Designing a minibinder against a thioredoxin-dependent peroxiredoxin

The target was a thioredoxin-dependent peroxiredoxin from an Acholeplasmataceae bacterium.

Target sequence: MLKIGDKVQDFKLFDYSGNIHTLSEYLGKKIVIYFYPKDNTPGCTRQACDFRDNFHEIKRLNVVLFGISADGAKSHERFSNKFNLPFTLLSDEDNKVATYFGAYGDKKVFGKKTVGIIRSTYIIDEKGIIEQIWHPANASKNVLEVVNYLNK

Starting binder sequence: EVEYNLDDPDQREDEVEEIALALVSQGFTLAEIRREFRRHARGPDLEREFMRFARAQLRALAQ

Modelled complex:
């Protein structure tokens, strides 16, 4: 799993319009990537809406924001339209990108091992180097943490 | 290693949703989810919140 100081290997994912987004095309700007479990669930909605409500500040700081989940294009489109999300949602249907970051893997629930998405947020610097990680990220607090970090 | 167990009072509200998601994803029924939560419960208010999230996750997965 990725750690602070690691250079992120290039990857590409589709948005719900079928457009390809390759990490390397966004170098030169800081990139915020957050992984969330599932569209239209309460925590995922809260986190997405909090990012929406702070998006003008994120854009002002010249930062690119992506939300990534294993949901497909139809689900992402409905989620984005329902909540008027101004940032891009990317589909990682096989969880390969999430696994590479460490946002998909082992966790314990009441002491029992399970495997799945771990809500996580990564800040990647202008050169493609991880500079901050929340793993796990708290759905209710993480957007404020990100905005506060970016304003330092 | 990430663990959700409701032991930290400051994390409980975020953890109940992550726990509900995990149990629903494993194919637990609502009755099984409630029983599992009650073994670890921190009172009826948190159980009510937990069951609200579990129902919401089931609806989302049925899509």
């Amino acid at each position: 799993m990725l750690k602070i100081g690691d250079k992120v290997q290039d990857f590409k994912l589709f948005d719900y319009s079928g457009n390809i987004h390759t990490l390397s095309e966004y170098l030169g700007k800081k990139i915020v990537i957050y992984f969330y479990p599932k569209d239209n669930t309460p925590g995922c909605t809260r986190q997405a809406c909090d990012f929406r409500d702070n998006f003008h500040e994120i854009k002002r700081l010249n930062v690119v924001l992506f939300g990534i989940s294993a949901d497909g294009a139809k689900s992402h489109e409905r989620f984005s339209n329902k909540f008027n999300l101004p940032f891009t949602l990317l589909s990682d249907e096989d969880n390969k990108v999430a696994t590479y970051f460490g946002a998909y893997g082992d966790k314990k629930v009441f002491g029992k091992k399970t495997v799945g998405i771990i809500r996580s947020t990564y800040i990647i610097d202008e050169k493609g180097i991880i500079e901050q990680i929340w793993h796990p990220a708290n759905a209710s607090k993480n957007v404020l943490e990100v905005v506060n970090y970016l304003n330092k | 290693e990430v663990e959700y167990n409701l032991d930290d009072p400051d994390q409980r509200e975020d953890e109940v949703e992550e726990i509900a998601l995990a149990l629903v994803s494993q194919g637990f029924t609502l009755a099984e989810i409630r029983r599992e939560f009650r073994r670890h419960a921190r009172g009826p208010d948190l159980e009510r919140e937990f069951m609200r999230f579990a129902r919401a996750q089931l609806r989302a997965l049925a899509q």

All structures and outcomes were computed rather than measured, with each effect derived by comparing predicted interfaces.

The first round changed binder Leu6 to phenylalanine (Leu6Phe), and predicted target engagement fell below that of the starting design. Both side chains at this loop position packed against target Phe110. Elsewhere, binder Asp14 lost its hydrogen bonds to target Ser140, so the larger ring may have shifted the fit. Leu6 stayed.

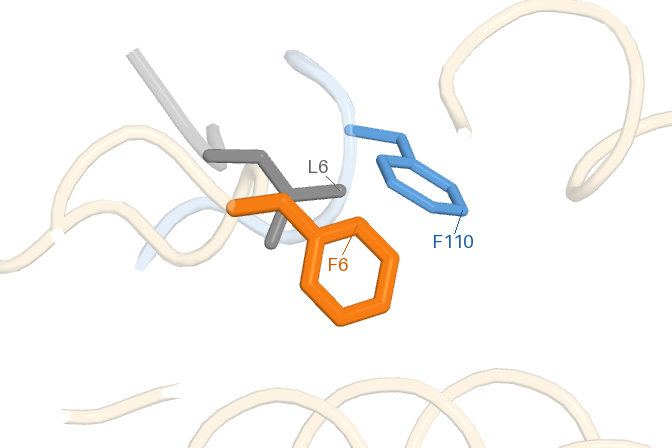
Leu6Phe beside target Phe110, with the old side chain gray, the new one orange and target residues blue. These views use one predicted model apiece and draw its polar contacts as dashes; the description keeps to bonds found in a majority of the models.

With Glu3Lys, the modelled hold on the target was far looser, and no reliable pose emerged. Glu3, in the binder's opening loop, had packed on target Lys108 and hydrogen-bonded to the backbone of target Gly111. Reversing its charge beside a lysine plausibly introduced repulsion.

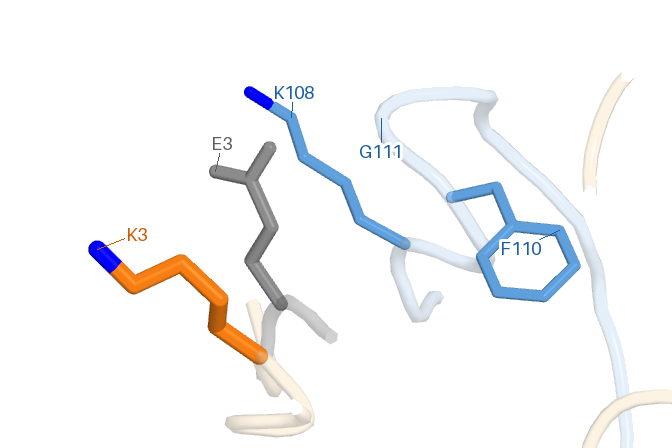
Glu3Lys with target Lys108, Phe110 and Gly111.

Predicted affinity after Val2Trp stood far below that of the starting design, and the binder could not be placed with confidence. Val2 had nestled against target Lys107, Ile118 and Pro136 while its backbone paired with target Lys108. Tryptophan was probably too large for that space.

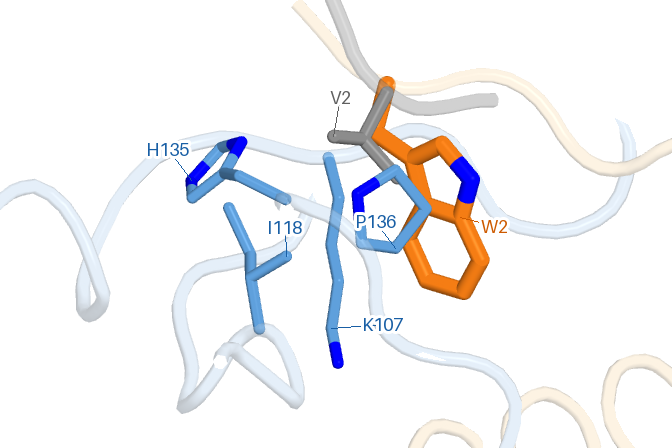
Val2Trp with target Lys107, Ile118, His135 and Pro136.

Glu3Ile reduced predicted engagement. Isoleucine still packed on target Lys108, but the hydrogen bond to target Gly111 disappeared, as did binder Val2's contact with target Lys107. Packing alone apparently could not replace the acidic group, and Glu3 was retained.

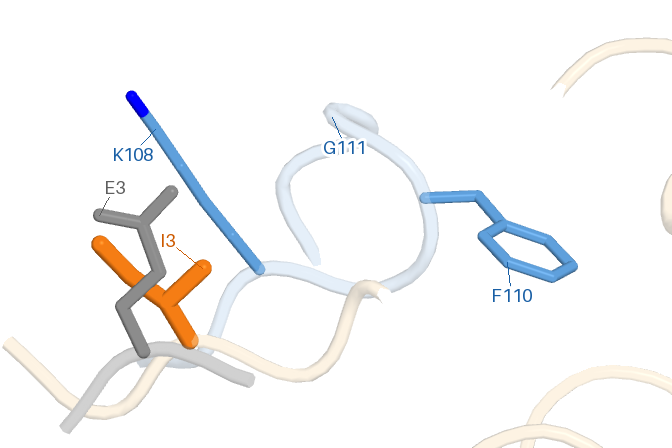
Glu3Ile with target Lys108, Phe110 and Gly111.

Gln26Met tightened the modelled hold and gave a new best design so far. In the first helix, glutamine had hydrogen-bonded to target Thr114, whereas methionine packed on both Thr114 and Lys112. Binder Tyr4 and Ala22 also settled against target Val109, and binder Phe28 against Lys112, although Glu3 lost its hydrogen bond. A flexible, nonpolar side chain seemed to suit this patch, since lysine's hydrocarbon stem and threonine's methyl group both offer packing surface.

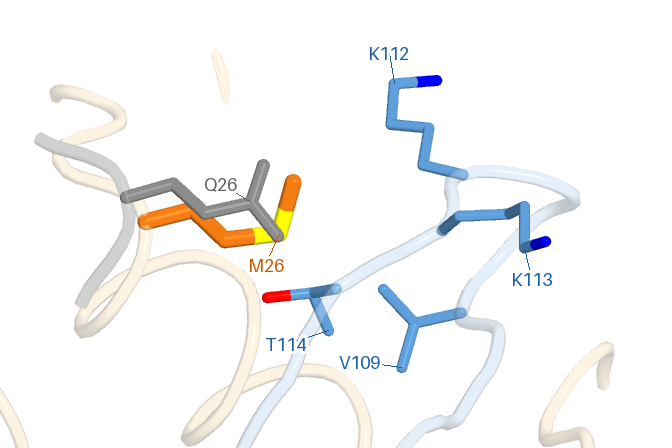
Gln26Met with target Val109, Lys112, Lys113 and Thr114.

After Asn5Pro and Gln11Phe together, expected affinity stood far below that of the best design so far, with no dependable pose. Both positions lay in the opening loop, where Asn5 had grazed target Phe110 and Gln11 had hydrogen-bonded to target Asn138. Proline restricts the backbone and phenylalanine cannot make that bond, so either could have been responsible.

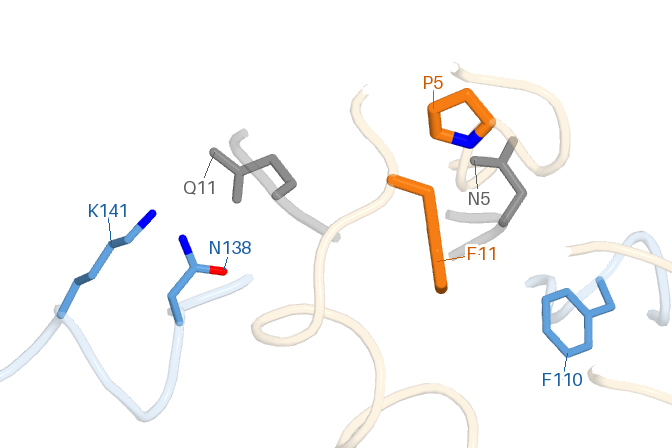
Asn5Pro and Gln11Phe, overlaid on the earlier pose, with target Phe110, Asn138 and Lys141.

Phe37Ser with His40Phe, both in the second helix, sharply reduced predicted engagement and left the binder's placement uncertain. His40 had packed on target Phe110, which Phe37 only brushed. The pair removed one ring and made another nonpolar, and their effects could not be separated.

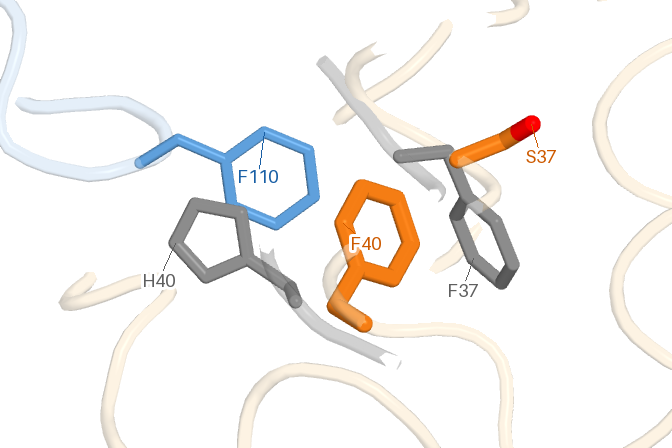
Phe37Ser and His40Phe, overlaid on the earlier pose, with target Phe110.

Glu3Tyr loosened the modelled hold. Tyrosine kept the packing on target Lys108, but binder Tyr4 lost touch with target Val109. The hydrogen bond to target Gly111 was already absent from the best design so far, so charge better explained the pattern at position 3: neutral replacements were worse, and a positive one far worse.

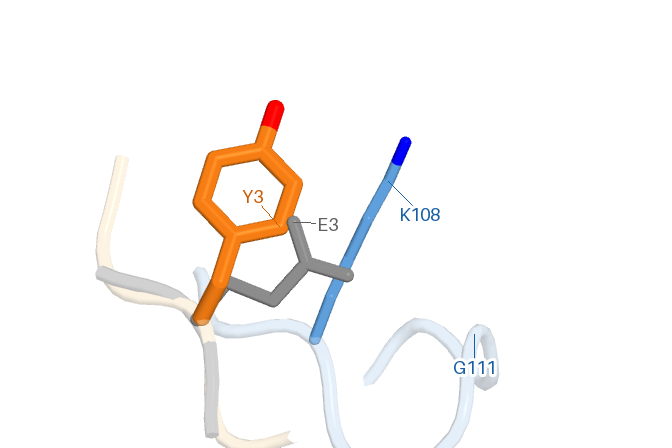
Glu3Tyr with target Lys108 and Gly111.

Predicted affinity after Ile19Tyr stood far below that of the best design so far, and no convincing complex formed in the model. Ile19 had packed against target Phe110 from the first helix. A longer ring with a polar tip probably fitted this nonpolar contact poorly.

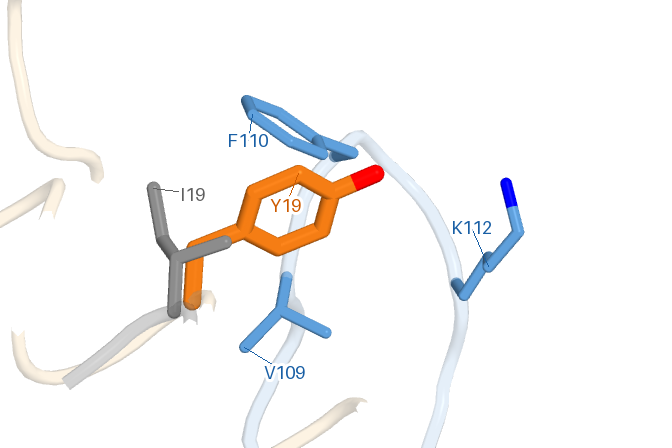
Ile19Tyr, overlaid on the earlier pose, with target Val109, Phe110 and Lys112.

Phe37Trp left predicted engagement comparable to that of the best design so far. Like phenylalanine, tryptophan made only glancing contact with target Phe110, and binder Tyr4 lost its packing on target Val109. The larger ring was tolerated but not adopted.

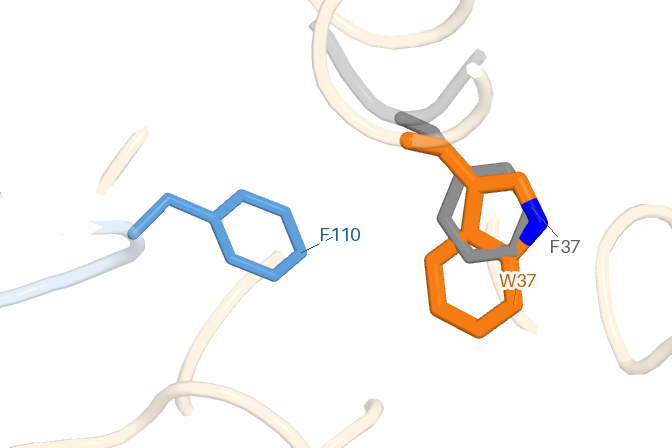
Phe37Trp with target Phe110.

Phe37Asp made the modelled hold far looser, with no trustworthy pose. So slight a contact with target Phe110 hardly explained this. Given the tolerance for tryptophan and the loss in the serine-containing pair, a large nonpolar residue here may have supported the binder's own fold.

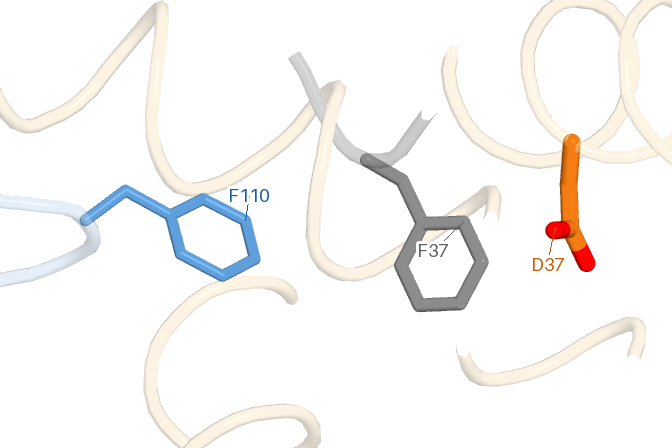
Phe37Asp, overlaid on the earlier pose, with target Phe110.

Expected affinity after Phe53Asn stood above that of the best design so far, and the change was kept. In the third helix, phenylalanine had packed on target Pro42, which asparagine scarcely reached. Binder Leu61 left target Lys38, but Ala60 and Gln63 gained contact with target Asn40, and Asp14 hydrogen-bonded to the backbone of target Ala139. Removing bulk may have let the helix settle differently.

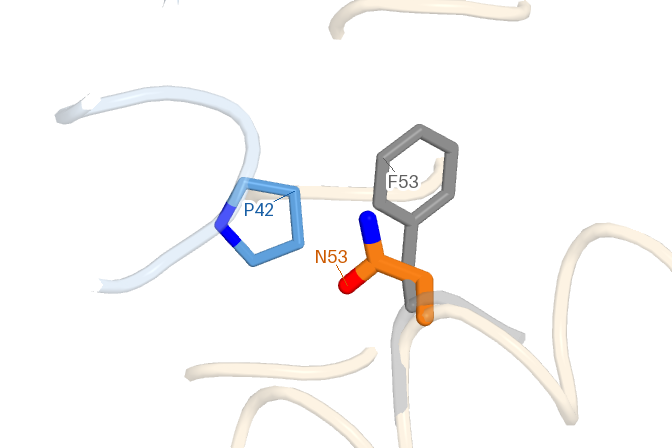
Phe53Asn with target Pro42.

Asp14Tyr reduced predicted engagement. From the first helix, aspartate had hydrogen-bonded to the backbone of target Ala139 and Ser140 and to the Ser140 side chain. Tyrosine merely packed on target Ala137 and Asn138, and the binder's contacts with target Asn40 vanished. A short carboxylate seemed better matched to this loop, so Asp14 stayed.

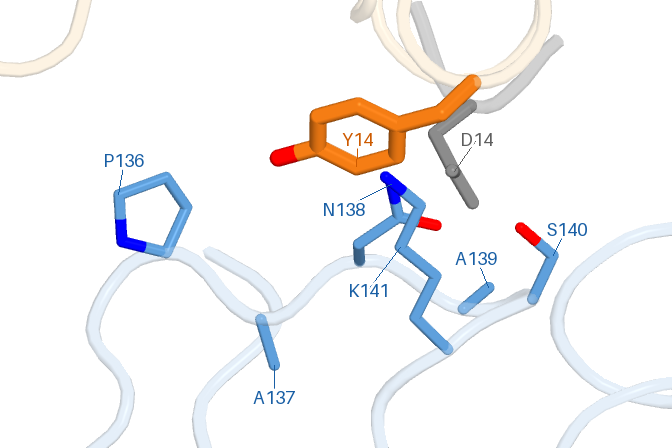
Asp14Tyr with the target stretch from Pro136 to Lys141.

Phe28Glu loosened the modelled hold and was dropped. This loop residue traded packing on target Lys112 for a salt bridge to it, while binder Glu36 stopped packing on that lysine. Exposed salt bridges compete with water, so covering the lysine's stem was perhaps worth more.

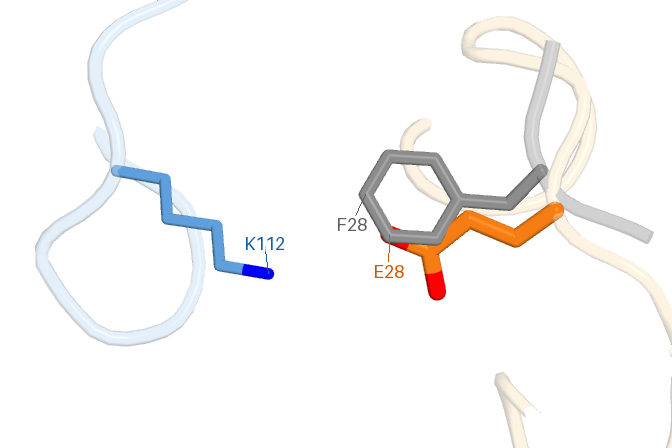
Phe28Glu with target Lys112.

After Asn5Ser and Ala22Ser together, predicted affinity stood above that of the best design so far, and both were carried forward. Ser5 gave up asparagine's faint contact with target Phe110. Ser22, in the first helix, kept alanine's packing on target Val109 and added a hydrogen bond to target Lys107. Binder His40 also gained one to the Phe110 backbone. The small hydroxyl at position 22 was a plausible contributor, but neither change was tested alone.

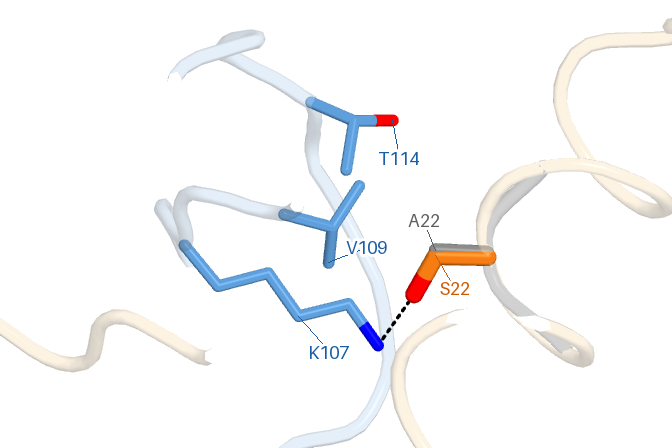
Ala22Ser with target Lys107, Val109 and Thr114.

Ser22Ala with Phe50Val reduced predicted engagement, and neither was kept. Alanine still packed on target Val109 but lost the hydrogen bond to target Lys107. In the third helix, valine lost phenylalanine's packing on target Phe110. Either loss could have mattered, so this round did not isolate serine's contribution.

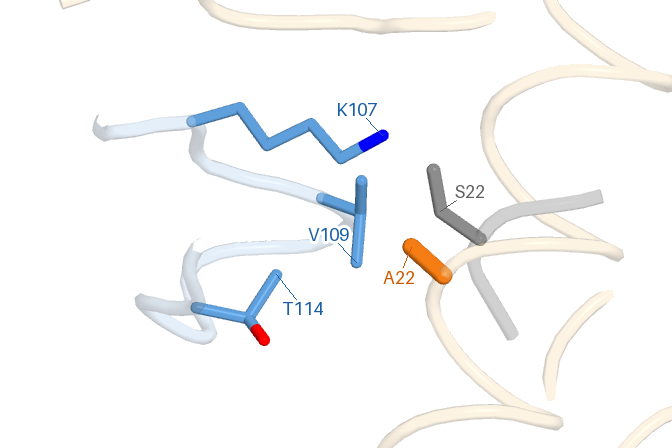
Ser22Ala with target Lys107, Val109 and Thr114.

The best design overall carried Asn5Ser, Ala22Ser, Gln26Met and Phe53Asn. It had a confidently modelled interface and was predicted to bind far better than the starting design.

Final binder sequence: EVEYSLDDPDQREDEVEEIALSLVSMGFTLAEIRREFRRHARGPDLEREFMRNARAQLRALAQ

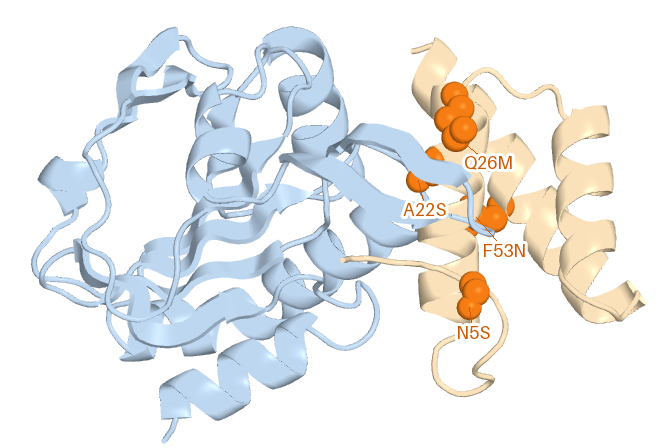
The final complex, with the target pale blue, the binder pale orange and side chains that differ from the start as orange spheres.

The predictions favored a binder built around the target's Lys107 to Thr114 stretch. Binder Val2 and Tyr4 paired with its backbone, and position 2 preferred compact valine and position 3 an acid. Binder Leu6, Ile19, Leu23, His40 and Phe50 surrounded target Phe110, with aliphatic side chains favored at 6 and 19. Target Lys112 suited nonpolar packing from binder Met26 and Phe28, while a small serine at 22 could reach target Lys107.

Elsewhere, the models favored aspartate at binder position 14 for the target's Ser140 loop, and asparagine over phenylalanine at 53, near target Pro42. Binder Glu13 formed a salt bridge with target Arg46, as did Glu17 and Glu18 with target Arg119, though these positions were never varied. The predictions argued for keeping a large aromatic residue at binder position 37, and for avoiding the bulky rings tried at 2, 6, 14 and 19, a positive charge at 3, and an acid at 28 or 37.